Side-chain changes in a minibinder against a bacterial nucleotidyl transferase domain

The chemical problem at this site was to cover exposed aromatic and aliphatic side chains while accommodating the charged groups and open backbone around them. The target was a bacterial polymerase nucleotidyl transferase domain-containing protein, and the binder was a helical chain of 80 residues. All structures and effects on binding came from a model, with nothing tested at the bench.

Target sequence: MSGADLHARITARREAIAAICRARHVRRLDLFGSLVRGEAHSGSDVDLLVDFEPLPPGAYSDAYFGLREDLEHLLGAPVDLVVERAIRNPFFRQAIEGQREALYAA

Starting binder sequence: QESKSEKYRRLIEMFKKIIKKLKEELRERVGKGKISERTYSSIEEVAEEEFEEASEDESEEFIEEIAERFEKRIKRFLKR

On the target, a loop at P57 and G58 led into a helix bearing Y60, Y64 and F65 among the charged D62, R68, E69 and E72. Nearby lay a strand carrying D80, V82 and V83, followed by the stretch from A86 to F92. The binder faced this surface with its second and third helices. A script chose the mutations, all of them in the binder. Each mutant was compared with the reference, meaning the top-ranked design at that point, initially the starting sequence.

(1) R38P improved predicted binding and became the reference. Near the start of the binder's second helix, arginine had rested against target V82 and F92, and proline kept both contacts. Proline is often well tolerated in the first turn of a helix, and its compact, uncharged ring may have suited this nonpolar patch. Elsewhere, binder V46 reached target S61, binder R69 formed a salt bridge with target D62, and binder R80 settled against target R68.

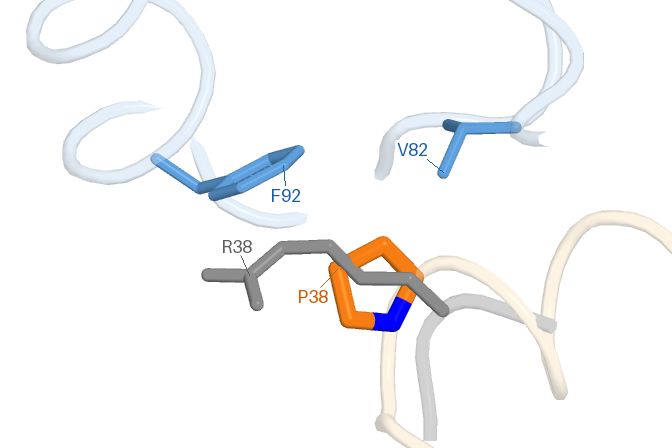
R38P beside target V82 and F92, with the old side chain in gray, the new one in orange and target residues in blue. Only one of the repeated predictions is pictured each time, with dashes for its possible hydrogen bonds; only those that persist from model to model count as bonds in the text.

(2) T39D/E50L/R80F ranked far worse and was discarded. The model could not place this mutant reliably, so its contacts were unknown. In the reference, binder E50 had hydrogen-bonded to the backbone of target Y60 and S61, and binder R80 had paired with target E72. Neither leucine nor phenylalanine could make such bonds, and aspartate at 39 would have brought a negative charge near target D80. Any of the three could have contributed.

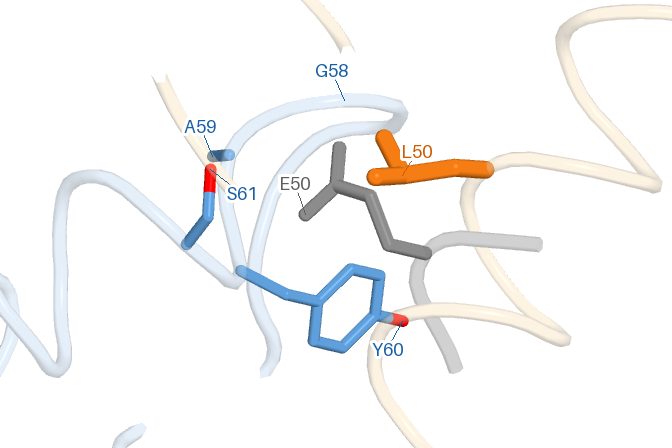
E50L, with the mutant laid onto the earlier design's pose, near target G58, A59, Y60 and S61.

(3) S41W was predicted to bind better and was carried forward. The serine, on the second helix, had only grazed target A86 and R88. Tryptophan lay against both and extended to target I87, N89 and F92. The gain probably came from the broad indole ring covering surface that a small side chain had left open.

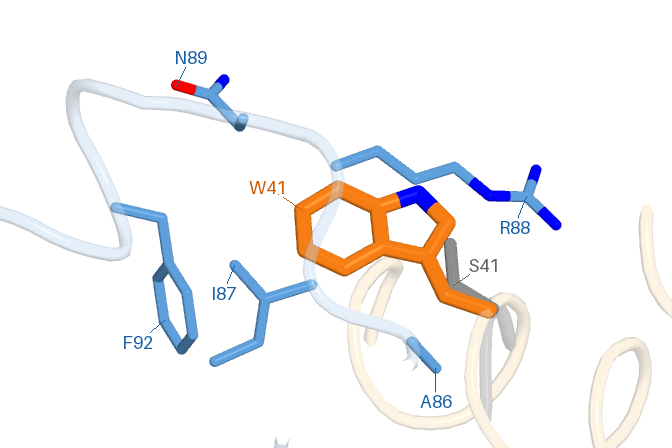
S41W with target A86, I87, R88, N89 and F92.

(4) T39K/F70H/F77I was a much poorer predicted binder and was not kept. Lysine at 39 gave up the threonine's hydrogen bond to target D80 and put a positive charge near target R68. On the third helix, histidine at 70 preserved the contact with target S61, while isoleucine at 77 still met target F65 but no longer R68. Binder S42 also lost target V82, and binder V46 lost target S61. Charge repulsion and the smaller side chain at 77 were both plausible causes, which this mutant could not separate.

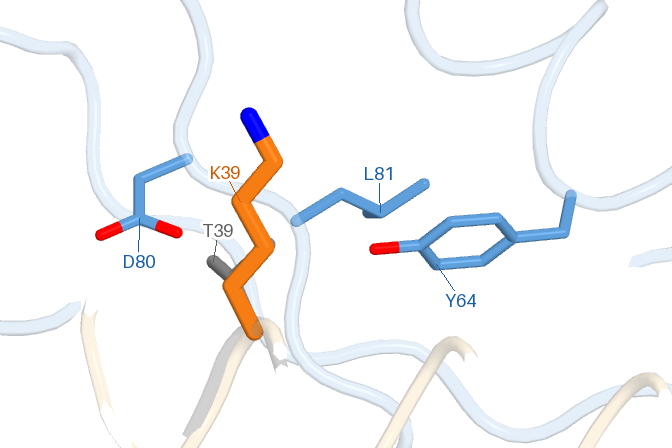
T39K with target Y64, D80 and L81.

(5) With E50D/E53K/R76H, predicted binding was reduced, and the reference stood. Aspartate at 50 retained the glutamate's hydrogen bonds and added others to the backbone of target G58 and A59. Lysine at 53 lay against target P57 and Y60, as glutamate had. The clearest loss was at 76, where histidine, shorter than arginine and mostly neutral, made no salt bridge with target E69. That loss may have mattered, although the shortening at 50 and the charge reversal at 53 could also have carried a cost.

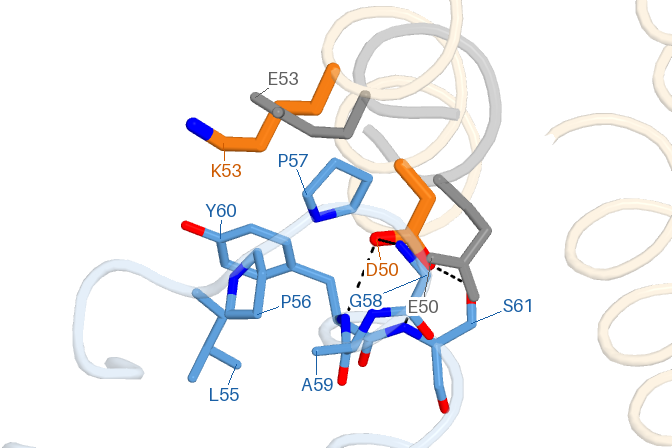
E50D and E53K beside the target segment from L55 to S61.

(6) R76K left predicted binding essentially unchanged, so arginine was retained. Lysine at this third-helix position preserved the salt bridge with target E69 and also lay against that residue. Either long, positively charged side chain appeared able to serve here.

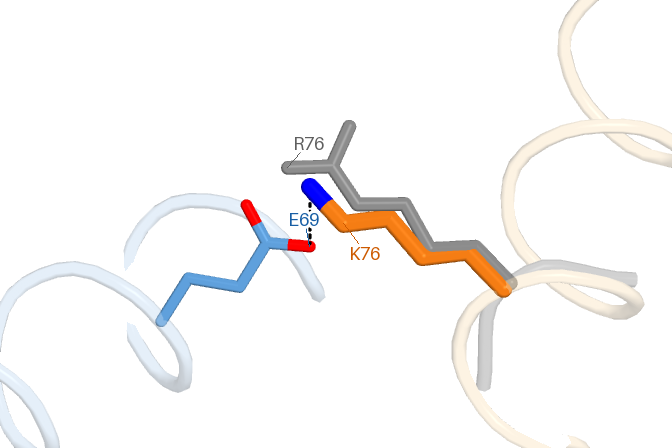
R76K with target E69.

(7) V46S/R73F/R80A ranked far below the reference and was dropped. No dependable binding arrangement emerged. Binder V46 had sat against target Y60, S61 and Y64, a largely aromatic patch for which a small polar serine would seem a weak partner. The other mutations removed the charges that had paired binder R73 with target D62 and E69, and binder R80 with target E72. The decline could not be assigned to any one position.

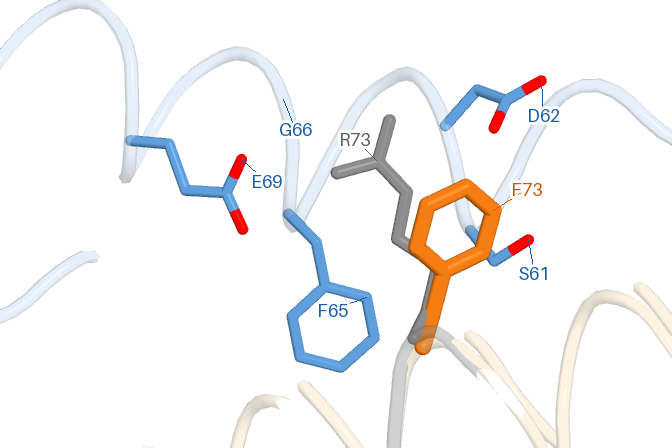
R73F with target S61, D62, F65, G66 and E69.

(8) R80D was predicted to bind worse and was set aside. At the binder's C-terminus, arginine had formed a salt bridge with target E72 while lying close to the like-charged target R68. Aspartate switched partners and paired with R68, and binder E50 lost a hydrogen bond to target S61. Relieving an apparent repulsion was therefore not enough, perhaps because the pairing with E72 was worth more.

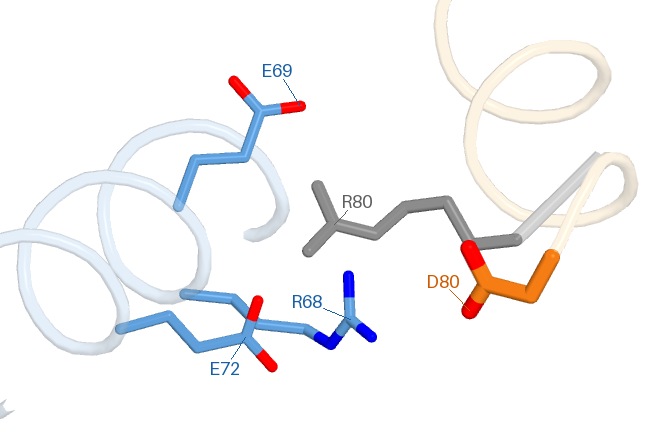
R80D with target R68, E69 and E72.

(9) F77V sharply reduced predicted binding, and phenylalanine stayed. Near the end of the third helix, the aromatic ring had spanned target F65 and R68, whereas valine reached only F65. Binder E53 also lost target Y60 and binder E50 lost a hydrogen bond to target S61, despite some new contacts elsewhere. This single mutation suggested that the size and flat shape of phenylalanine mattered, and that the similar change to isoleucine could have contributed in mutant 4.

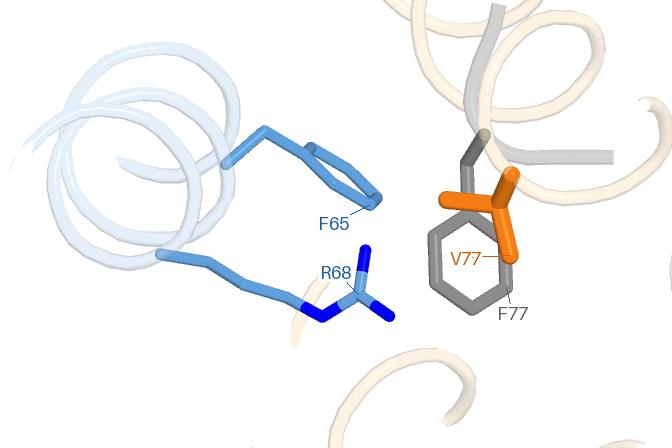
F77V with target F65 and R68.

(10) E53D/R69L/R73I was a far poorer predicted binder and was not adopted. Its position on the target was too uncertain for contacts to be read. Binder R69 had bonded to the backbone of target G58 and paired with target D62, while binder R73 had paired with target D62 and E69. Aliphatic replacements would have left these acidic groups without either partner, and the shorter aspartate at 53 may have covered less of target P57 and Y60. These explanations were not tested separately.

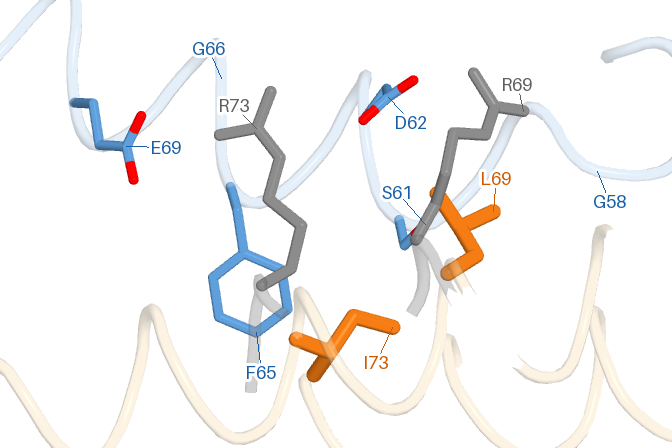
R73I and R69L with target G58, S61, D62, F65, G66 and E69.

(11) R80K ranked worse, leaving the reference in place. Although lysine kept the positive charge, it lost the salt bridge to target E72 and made no lasting contact with the target. The greater reach and broader hydrogen-bonding group of arginine may have been needed at this chain end. Both single replacements at 80 had thus lost E72 and lowered predicted binding, whereas the same exchange at 76 had preserved its salt bridge.

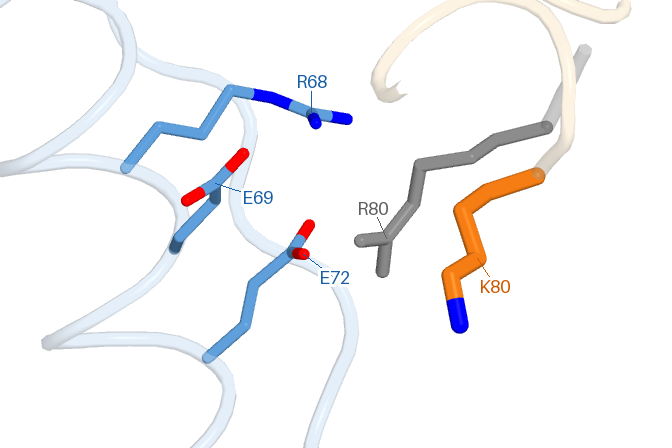
R80K with target R68, E69 and E72.

(12) For P38F/I66V/F77W, predicted binding was greatly reduced, and none of the mutations was kept. Each new residue met the same target partners as before: V82 and F92 for position 38, G58 for position 66, and F65 and R68 for position 77. However, binder W41 lost target I87 and N89, and binder V46 lost target S61. A bulky ring at 38 might have disturbed the tryptophan one turn away, but the changes at 66 and 77 could not be ruled out.

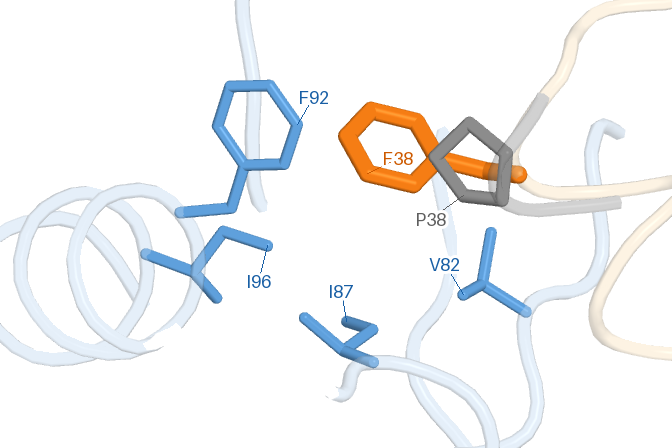
P38F with target V82, I87, F92 and I96.

(13) S36K was a poorer predicted binder and was not pursued. In the loop before the second helix, serine had hydrogen-bonded to target D80. Lysine formed salt bridges with target D45, D47 and D80, and binder E49 gained one with target R85. These apparently favorable contacts did not explain the result. Serine commonly caps the start of a helix, and losing that role was one possible cost.

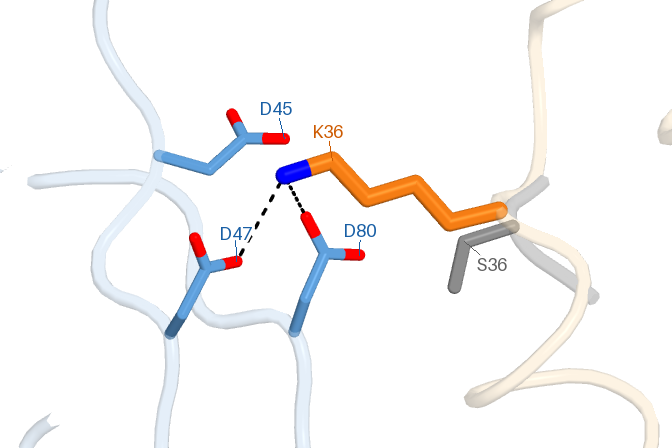
S36K with target D45, D47 and D80.

(14) T39L/V46I/R73Y ranked better and became the new reference. Leucine at 39 lost the hydrogen bond to target D80 and only brushed the surface. Isoleucine at 46 stayed against target Y60 and Y64 and exchanged S61 for the nonpolar V83. Tyrosine at 73 gave up the arginine's salt bridges but lay along target S61, D62, F65, G66 and E69, with a hydrogen bond to D62. It also removed a positive charge from the vicinity of target R24. Closer fitting at 46 and 73 may have outweighed the losses, which included binder S36 with target D80, binder W41 with target F92 and binder F70 with target S61. No mutation was tested alone, so the gain belonged to the set.

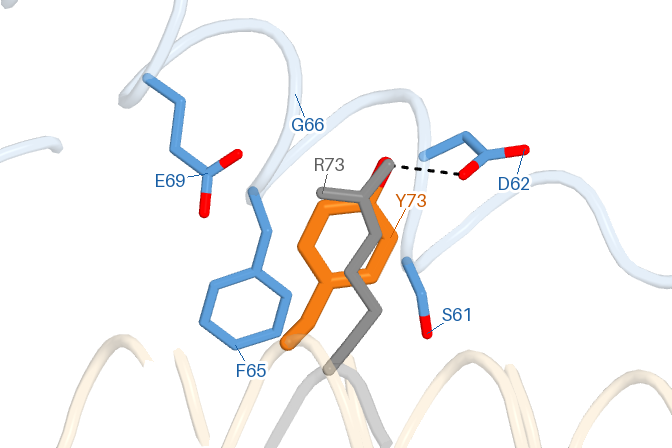
R73Y with target S61, D62, F65, G66 and E69.

(15) S42T reduced predicted binding and was not retained. Both residues, on the second helix, fitted against target Y64, V82 and V83 and hydrogen-bonded to the V83 backbone. With threonine, however, binder I46 lost target V83 and binder Y73 lost target E69. The added methyl group may have crowded a snug position and shifted the binder.

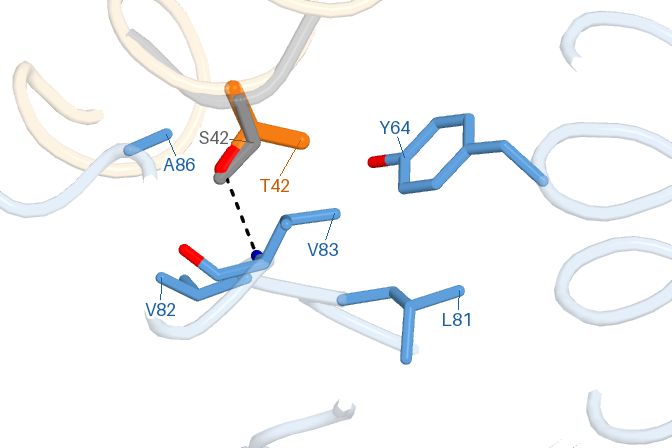
S42T with target Y64, L81, V82, V83 and A86.

(16) P38I was predicted to bind much worse, so proline remained. Isoleucine still touched target V82 and F92, but binder W41 lost target A86, I87 and R88. The tryptophan had also lost contacts in mutant 12, which carried phenylalanine at 38. Since arginine, phenylalanine and isoleucine all met the same target residues as proline, the advantage of proline probably lay in its compactness or backbone geometry rather than in nonpolar character alone.

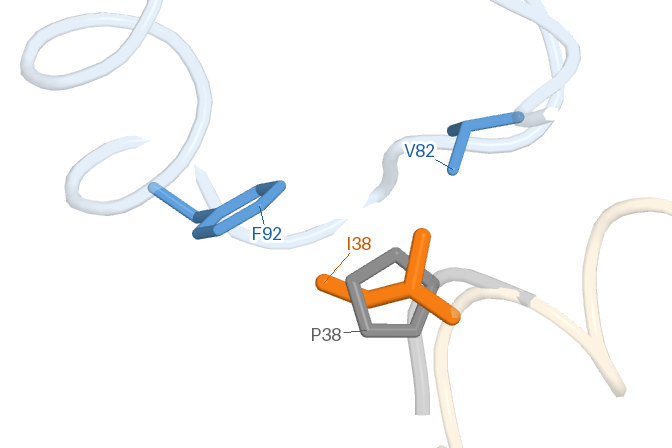
P38I with target V82 and F92.

(17) S42T/E49N/I63L ranked worse and did not replace the reference. Threonine again kept the serine's contacts, and binder I46 again lost target V83. Asparagine at 49 lay against target Y60 as glutamate had, and position 63 on the third helix stayed clear of the target with either side chain. Given mutant 15, S42T could have accounted for the decline, with no sign that the other mutations compensated.

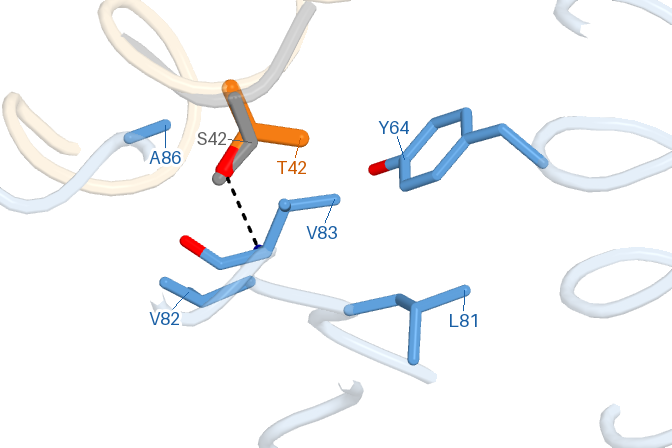
S42T in the triple mutant, with target Y64, L81, V82, V83 and A86.

(18) With E37L, predicted binding was about the same, and the reference was kept. Neither glutamate nor leucine at the start of the second helix engaged the target consistently, which probably explained why removing the charge had so little effect.

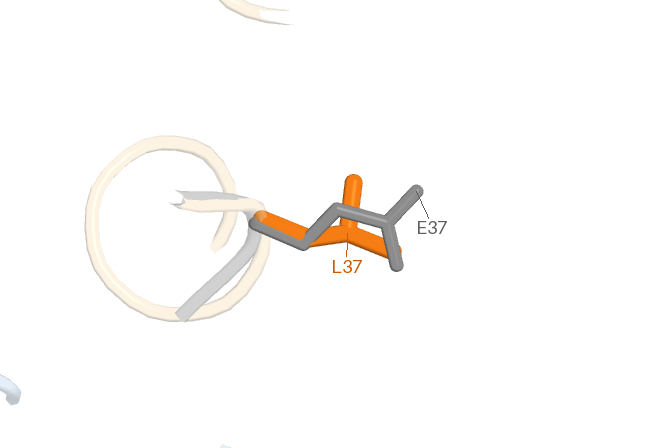
E37L, with no target residue close enough to be drawn.

The best design overall was mutant 14, which carried R38P/T39L/S41W/V46I/R73Y relative to the start. It ranked far better than the starting binder, and its interface was modelled with confidence.

Final binder sequence: QESKSEKYRRLIEMFKKIIKKLKEELRERVGKGKISEPLYWSIEEIAEEEFEEASEDESEEFIEEIAERFEKYIKRFLKR

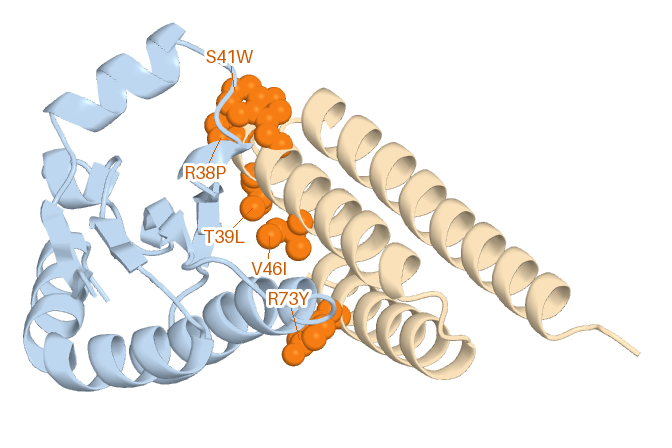
The whole final complex, with the target in pale blue, the binder in pale orange and the side chains that differ from the start as orange spheres.

On the binder's second helix, the predictions favored proline at 38 against target V82 and F92, tryptophan at 41 across target A86 to N89, and a small serine at 42 bonded to the backbone of target V83. An aliphatic residue at 46 covered target Y60 and Y64, and a carboxylate at 50 met the target backbone from G58 to S61, although neither position was varied alone. On the third helix and the chain end, the favored pattern was tyrosine at 73, supported only in combination, and phenylalanine at 77, both against target F65. Positive charges flanked these rings: arginine at 69 for target D62 (also never varied alone), arginine or lysine at 76 for target E69, and arginine specifically at 80 for target E72.

The predictions argued against larger residues at 38 or 42, a small aliphatic residue at 77, lysine at 36, and lysine or aspartate at 80. Mutants that stripped several polar anchors at once lost any reliable modelled placement, and an added salt bridge was no guarantee of better predicted binding. The design favored for this target combined closely fitted nonpolar and aromatic side chains with polar groups able to reach their partners.